User: The target is the filamentous hemagglutinin N-terminal domain-containing protein from Campylobacter jejuni.

Target sequence: MLYQVGGGKFTHGTSGTIHTSGNTVTITGKGQNHVIQWGGGFNIAQGESVNFTTSGKNYLNIAYQKDASKINGALNGGNNNIFLVNPMGVLIGKTGTITAGKFVASTTPLNDENVKTFFKARS

Starting binder: MKPILFKLSIDSDDEEDPIDIYIEPISKNSLRVYLSDGSYFDVIFSPENKKAKIKRGNFTYYFEKLN

Folding the sequences together gives this model.
Amino acid sequence: MLYQVGGGKFTHGTSGTIHTSGNTVTITGKGQNHVIQWGGGFNIAQGESVNFTTSGKNYLNIAYQKDASKINGALNGGNNNIFLVNPMGVLIGKTGTITAGKFVASTTPLNDENVKTFFKARS
Amino acid sequence: MKPILFKLSIDSDDEEDPIDIYIEPISKNSLRVYLSDGSYFDVIFSPENKKAKIKRGNFTYYFEKLN
């Protein structure tokens, strides 16, 4: 099974599930604030989707990869606040779509202290 | 405040450049879009007009209010 988002793991004391089926990745956080580190990268190809199934929750997605995160498919954030941090950048292609309550794409790298305090400053 | 559920797509005039963008609701029917240079623009929806097209710099932003 080929995944475009990969190696996702809830970190910094946050928890939830990440389930992949076909071209769809489904993310369900169990708390209010979530940090997910994507060791395999965060990219969505045309025809693929990433779905955040909760409502009213915060998700910080950290994707330190050698190339920009490429969004050419559907980032379905639902009624959640979605943050994507990649110091190499985020490219939203012409076939890509983003749905969300709040959406942030940032190139500013975060150290562990910044991650721990991230939601106090931004939520 | 009831959150806006929005859909965004972006078209770029140049080769793909990375973006810094921060999009948040500021009212029941409006979004504020902050750009990396510290500037912002607002997207205002109505029951009759749930779509918006904003050209800013090399990017064209297409917004749709889904709720």
């Amino acid at each position: 099974m080929l995944y475009q988002v990969g190696g996702g793991k809830f970190t910094h004391g946050t928890s939830g599930t990440i389930h992949t089926s076909g071209n769809t990745v489904t993310i369900t956080g169990k708390g209010q604030n979530h940090v997910i580190q994507w060791g395999g990268g965060f990219n969505i190809a045309q025809g693929e989707s990433v779905n955040f199934t909760t409502s009213g929750k915060n998700y910080l997605n950290i994707a330190y990869q050698k190339d920009a995160s490429k969004i050419n498919g559907a980032l379905n954030g639902g009624n959640n606040n979605i943050f994507l941090v990649n110091p190499m950048g985020v490219l939203i292609g012409k076939t890509g779509t983003i749905t969300a309550g709040k959406f942030v794409a940032s190139t500013t790298p975060l150290n562990d202290e910044n991650v721990k305090t991230f939601f106090k400053a931004r939520s | 405040m009831k959150p806006i559920l929005f859909k965004l797509s972006i078209d770029s005039d140049d080769e793909e450049d990375p973006i810094d963008i921060y999009i948040e609701p500021i009212s029941k029917n409006s979004l504020r879009v902050y750009l990396s240079d510290g500037s912002y623009f607002d997207v205002i929806f109505s029951p009759e007009n749930k779509k918006a097209k904003i050209k800013r710099g090399n990017f064209t932003y297409y917004f749709e209010k889904l709720n």

Reply: All the structures and binding effects discussed here come from computational prediction, not measurement.

User: For the first trial, tell me whether S9L/I19T leaves the binder binding better or worse than the starting template.

Reply: Far worse, by prediction, with no reliable placement on the target. In the template, S9 in the binder's first strand only grazes target G96, while I19, in a loop, makes a backbone hydrogen bond with target V90 and rests against target I92. Threonine offers I92 less nonpolar surface, which may be the cost, but S9L could also be responsible.

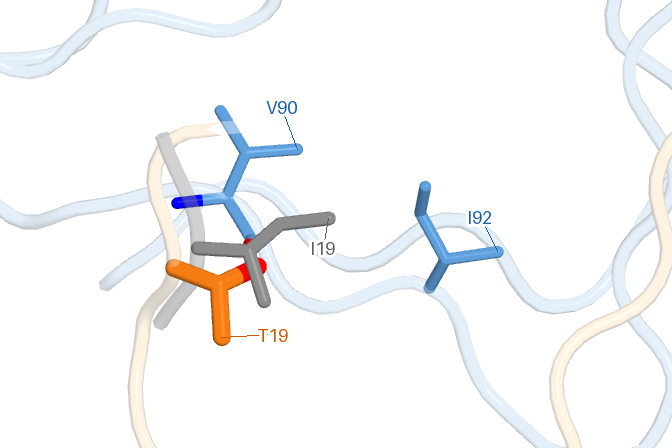
I19T is shown near target V90 and I92, with the old side chain gray, the new one orange and the target's residues blue. Here and below, any dashes link polar atoms that lie close in one sampled model; some don't hold up in repeat predictions, and the text doesn't count them.

User: Does L8S make the binder–target association less stable?

Reply: Yes, it is predicted to be much less stable, and the binding geometry becomes uncertain. L8, in the binder's first strand, pairs with target I98 through a backbone hydrogen bond. Serine has the same backbone groups, so the likely loss is leucine's nonpolar bulk, which may hold this strand in position.

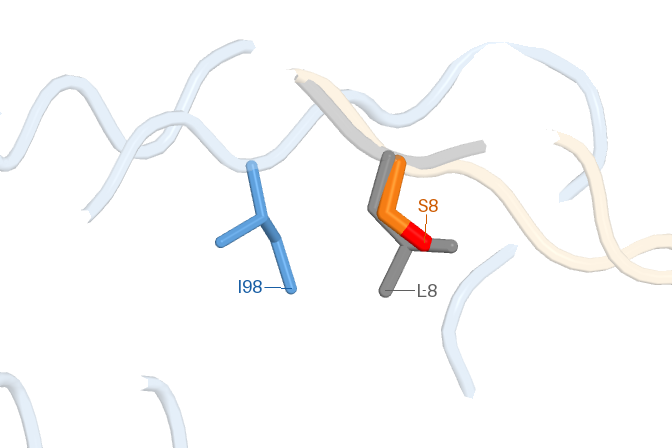
L8S is shown with target I98.

User: Will I10L let the binder engage the target more strongly?

Reply: Yes, more strongly in the prediction, and I10L enters the template. This first-strand residue lies against target I92 before and after. Leucine branches farther from the backbone than isoleucine and might fit that nonpolar neighbor differently, but the contacts alone do not explain the gain.

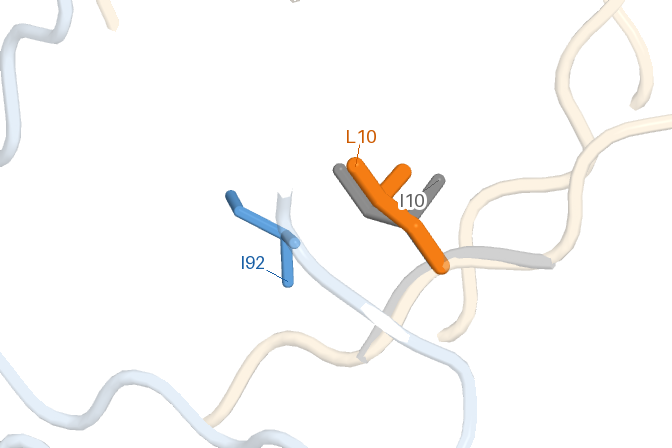
I10L is shown beside target I92.

User: Is binding better or worse with I23H than in the new template?

Reply: The computed result is far worse, and no dependable complex emerges. I23 sits in the binder's second strand, hydrogen bonded backbone to backbone with target F103. Isoleucine suits both a strand and nonpolar surroundings. Histidine's polar ring probably fits poorly here, disturbing either the pairing or the binder's own fold.

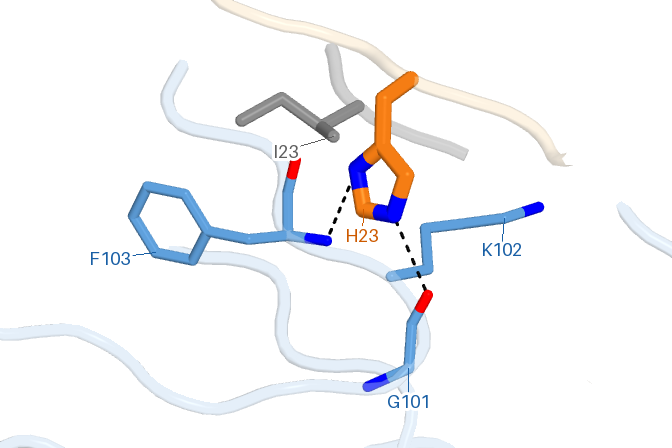
I23H is shown with target G101, K102 and F103.

User: Does L5K/I54E destabilize the association?

Reply: Yes, the modelled association is less stable. L5, in the loop before the binder's first strand, touches target G78, N79 and A100. Lysine keeps G78 and N79 but loses the nonpolar A100. Binder D20 gains a hydrogen bond to the backbone of target T107, yet the design still falls behind. Position 54, in the binder's fifth strand, has no lasting target contact either way, though a charge there could affect the fold, so the blame cannot be assigned to L5K alone.

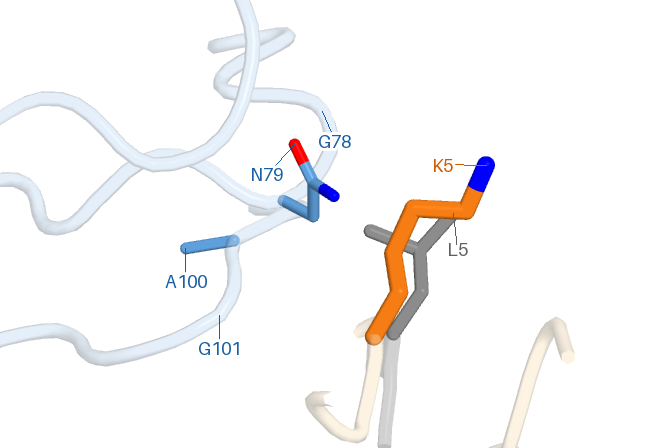
L5K is shown with target G78, N79, A100 and G101.

User: Will L8Y/E24W strengthen the binder's hold?

Reply: No, the expected hold is far weaker, with no trustworthy binding arrangement. Tyrosine puts a large ring where binder L8 pairs with target I98, and may crowd the site. Tryptophan cannot make the salt bridge that E24, in the binder's second strand, forms with target K102. Either change, or both, could account for the result.

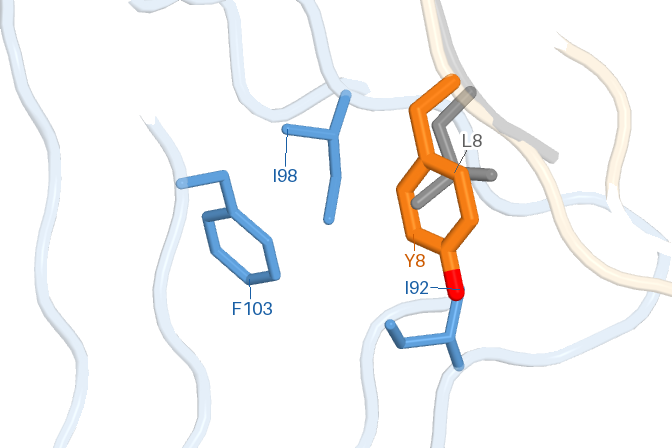
L8Y is shown among target I92, I98 and F103.

User: Does E16S leave binding better or worse?

Reply: Neither; predicted binding is about equal, and the template stands. E16, in a binder loop, leans on target L91, whereas the shorter serine only brushes it. Neither that contact nor the negative charge seems to contribute much.

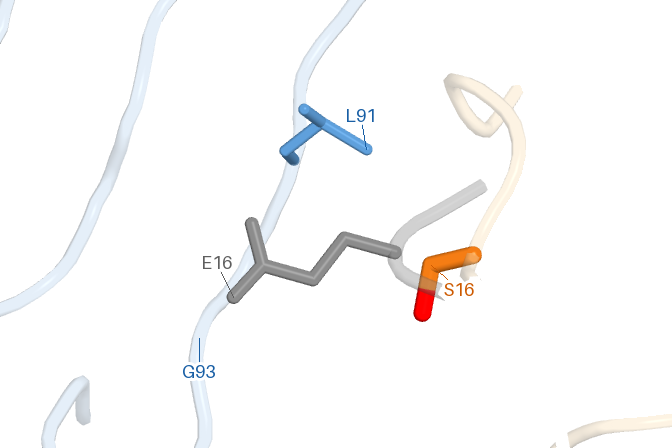
E16S is shown near target L91 and G93.

User: Is the association less stable with E16K/P18I?

Reply: No, it is computed to be more stable, and both substitutions join I10L in the template. In this binder loop, K16 has only glancing contact with target L91. P18 lies against target G89 and L91, while I18 meets G89 and V90. Binder D20 also picks up its hydrogen bond to the target's T107 backbone. Replacing proline frees the backbone and supplies a larger nonpolar side chain, which plausibly helps beside V90, although this trial does not separate the two substitutions.

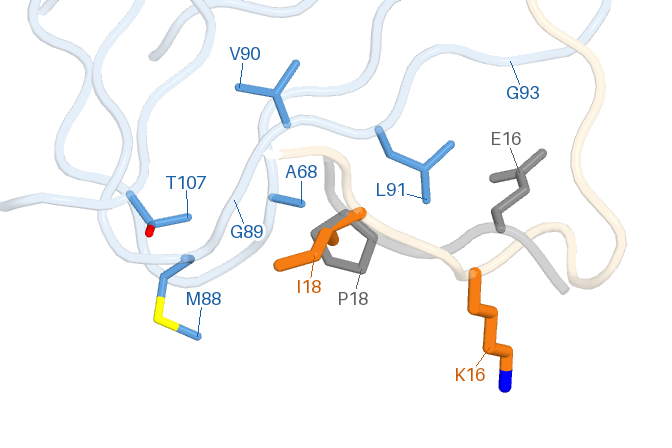
P18I and E16K are shown with target A68, M88, G89, V90, L91, G93 and T107.

User: Will S46D make the binder engage more strongly?

Reply: No, about as strongly according to the prediction, so it is not kept. Neither serine nor aspartate in this binder loop stays in contact with the target, which leaves the added charge no evident partner there.

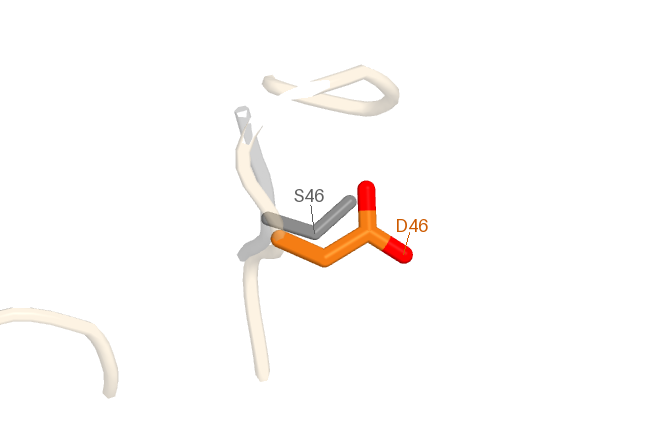
S46D is shown, with no target residue close enough to draw.

User: Tell me whether L5P binds better or worse than the template.

Reply: Worse, as modelled. Binder L5 reaches target G78, N79 and A100, but proline retains only N79. Its ring is shorter than leucine and constrains the backbone, so it probably cannot cover the same patch. Like lysine earlier, it loses A100.

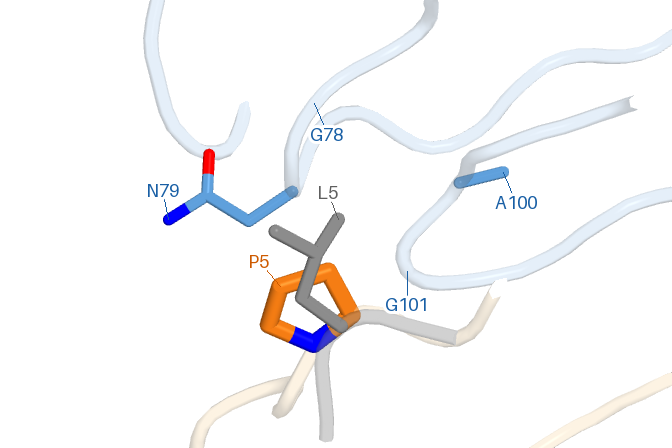
L5P is shown with target G78, N79, A100 and G101.

User: Does the reversal L10I make the association less stable?

Reply: No, predicted stability is about the same, and L10 stays. Either residue contacts target I92, although binder I18 loses its contact with target V90 in this variant. The earlier advantage of leucine is not evident in the present template, so the choice between these two nonpolar side chains may depend on their surroundings.

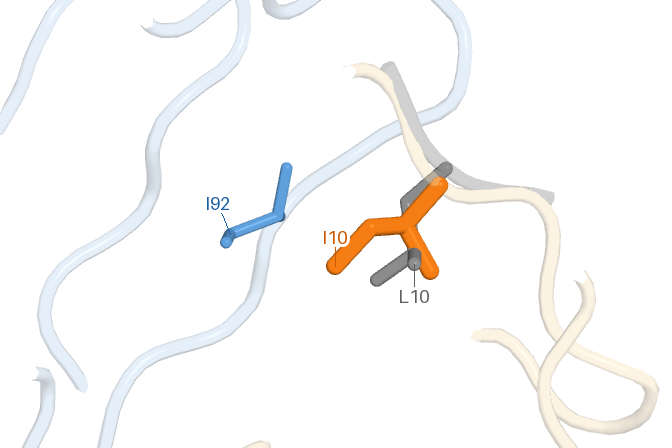
L10I is shown beside target I92.

User: Will I54V tighten the interaction?

Reply: No, its expected strength is roughly unchanged, and the template keeps I54. Neither residue makes persistent contact with the target. Valine is slightly smaller but still nonpolar and well suited to a strand, so it presumably leaves the binder's structure intact.

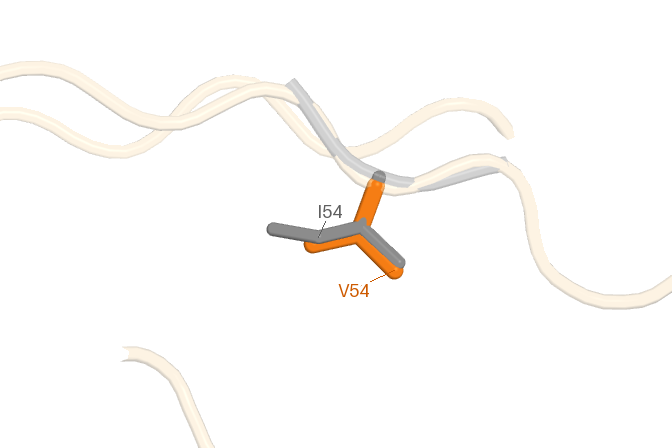
I54V is shown, with no target residue near enough to include.

User: Is L8N better or worse for binding?

Reply: Far worse in the calculation, even though the backbone hydrogen bond to target I98 survives. Other contacts loosen: binder K7 leaves target T99, binder I18 leaves target V90, and binder D20 loses its bond to the target's T107 backbone. A new contact between binder P25 and target G101 does not compensate. Asparagine is close to leucine in size but polar, which suggests that position 8 needs nonpolar character as well as strand pairing.

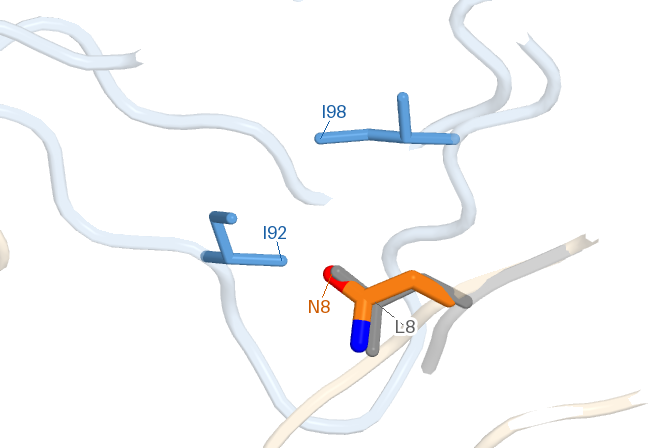
L8N is shown with target I92 and I98.

User: Does Y22N reduce the stability of the complex?

Reply: No, computed stability is about the same, and the template is unchanged. Y22, in the binder's second strand, hydrogen bonds to target K102 and lies against both K102 and V104. Asparagine keeps only V104. The ring and its hydrogen bond appear dispensable, perhaps because binder E24 is also placed to engage K102.

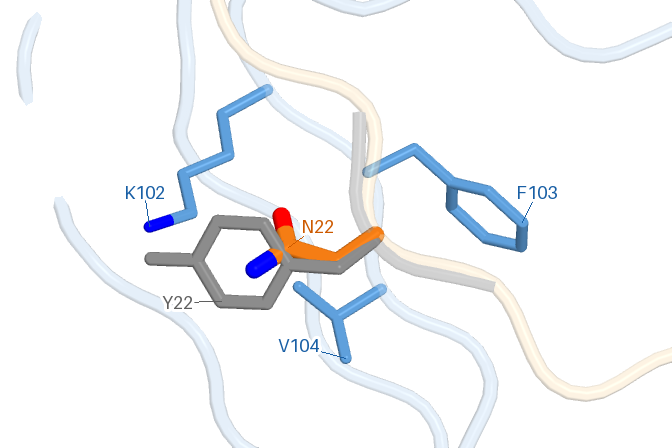
Y22N is shown with target K102, F103 and V104.

User: Will P3N/S46D give stronger engagement?

Reply: No, predicted engagement is about as strong, and neither is carried forward. Proline and asparagine alike merely skim target N79 from the binder's opening loop, and position 46 again has no sustained target contact. Binder L5 loses touch with N79 at no apparent cost, hinting that this contact is a minor part of its role.

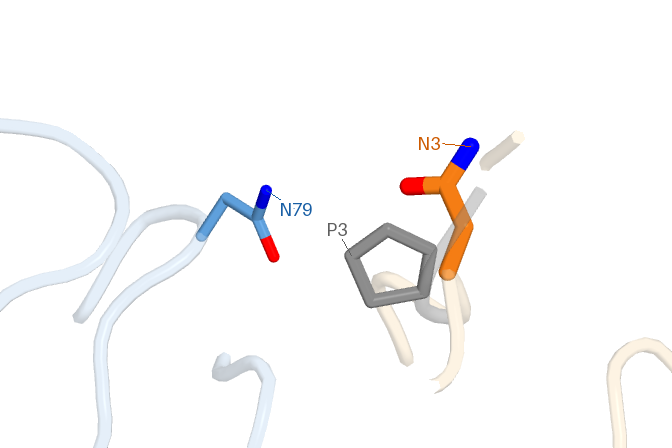
P3N is shown near target N79.

User: Does L5P/K16E leave binding better or worse?

Reply: Worse, the prediction says. Binder P5 reaches target G78 and N79 this time but still misses A100, and a new contact from binder P3 to target G101 does not make up the difference. Position 16 only brushes target L91 with either charge. Since L5P alone is also unfavorable, proline is the likelier cause.

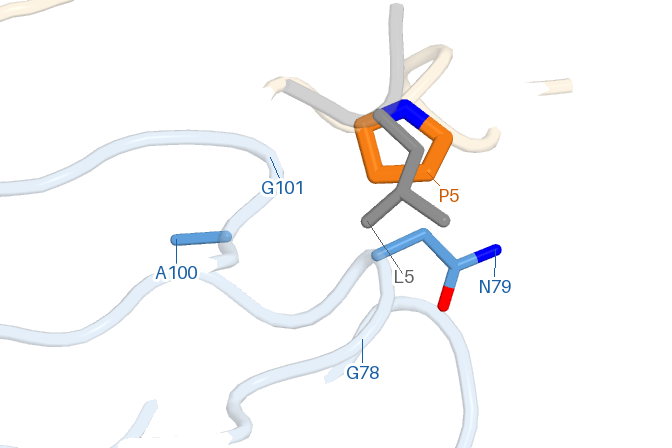
L5P is shown alongside target G78, N79, A100 and G101.

User: Does K7Q/L8V make the association less stable?

Reply: Yes, much less stable as modelled. Binder K7 spans target T97 and T99, while glutamine touches only T97. Binder V8 preserves the backbone bond to target I98, but nearby binder F6 loses contact with target F103. Valine is nonpolar yet shorter than leucine and may leave this stretch poorly supported. That fits the other results at position 8, though K7Q may share the blame.

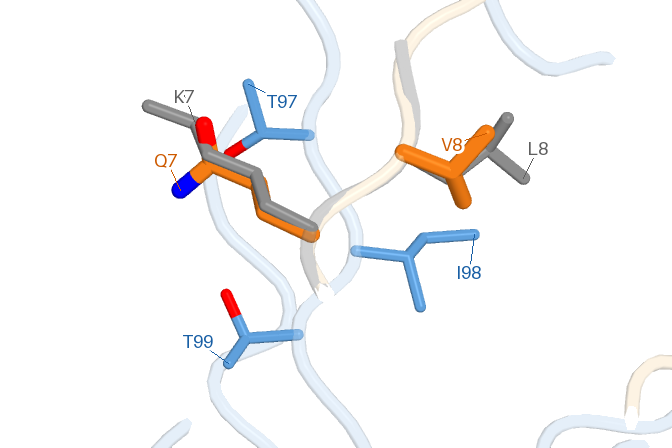
K7Q and L8V are shown with target T97, I98 and T99.

User: Which design is best overall?

Reply: It is the template carrying I10L/E16K/P18I. Its predicted binding is far better than that of the starting binder, and its interface is modelled with confidence.

Final binder: MKPILFKLSLDSDDEKDIIDIYIEPISKNSLRVYLSDGSYFDVIFSPENKKAKIKRGNFTYYFEKLN

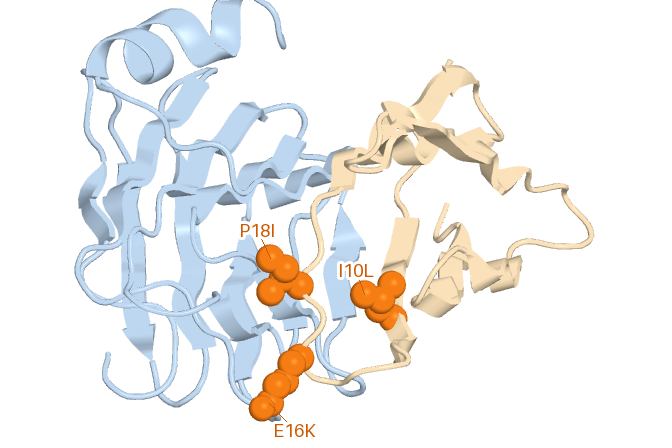
The whole final complex is shown with the target pale blue, the binder pale orange and the side chains that differ from the start as orange spheres.

User: What does this target want from a binder?

Reply: The predictions favor backbone pairing along two stretches of the target, supported by nonpolar side chains. Binder F6 and L8 pair with target A100 and I98, while binder I19, I21 and I23 pair with target V90, A105 and F103.

The clearest preferences are leucine at binder position 8 and isoleucine at 23, where single polar replacements are very costly. Leucine is also favored at 5, where it reaches target A100, and either leucine or isoleucine serves at 10, against target I92. Isoleucine at 18, beside target G89 and V90, belongs to the best design, though it is only tried together with E16K.

The favored design also keeps binder F6 and I21 against target F103, binder K7 across target T97 and T99, binder D20 hydrogen bonded to target T107, and binder E24 in a salt bridge with target K102. None of those residues is tested alone. Binder positions 3, 16, 22 and 46 tolerate the changes tried, and 54 accepts valine.

The predictions argue against proline at 5, polar residues at 8 and histidine at 23. With less certainty, because the evidence comes from paired substitutions, they also discourage resizing L8, adding charge at 5 or 54, and replacing I19 with threonine.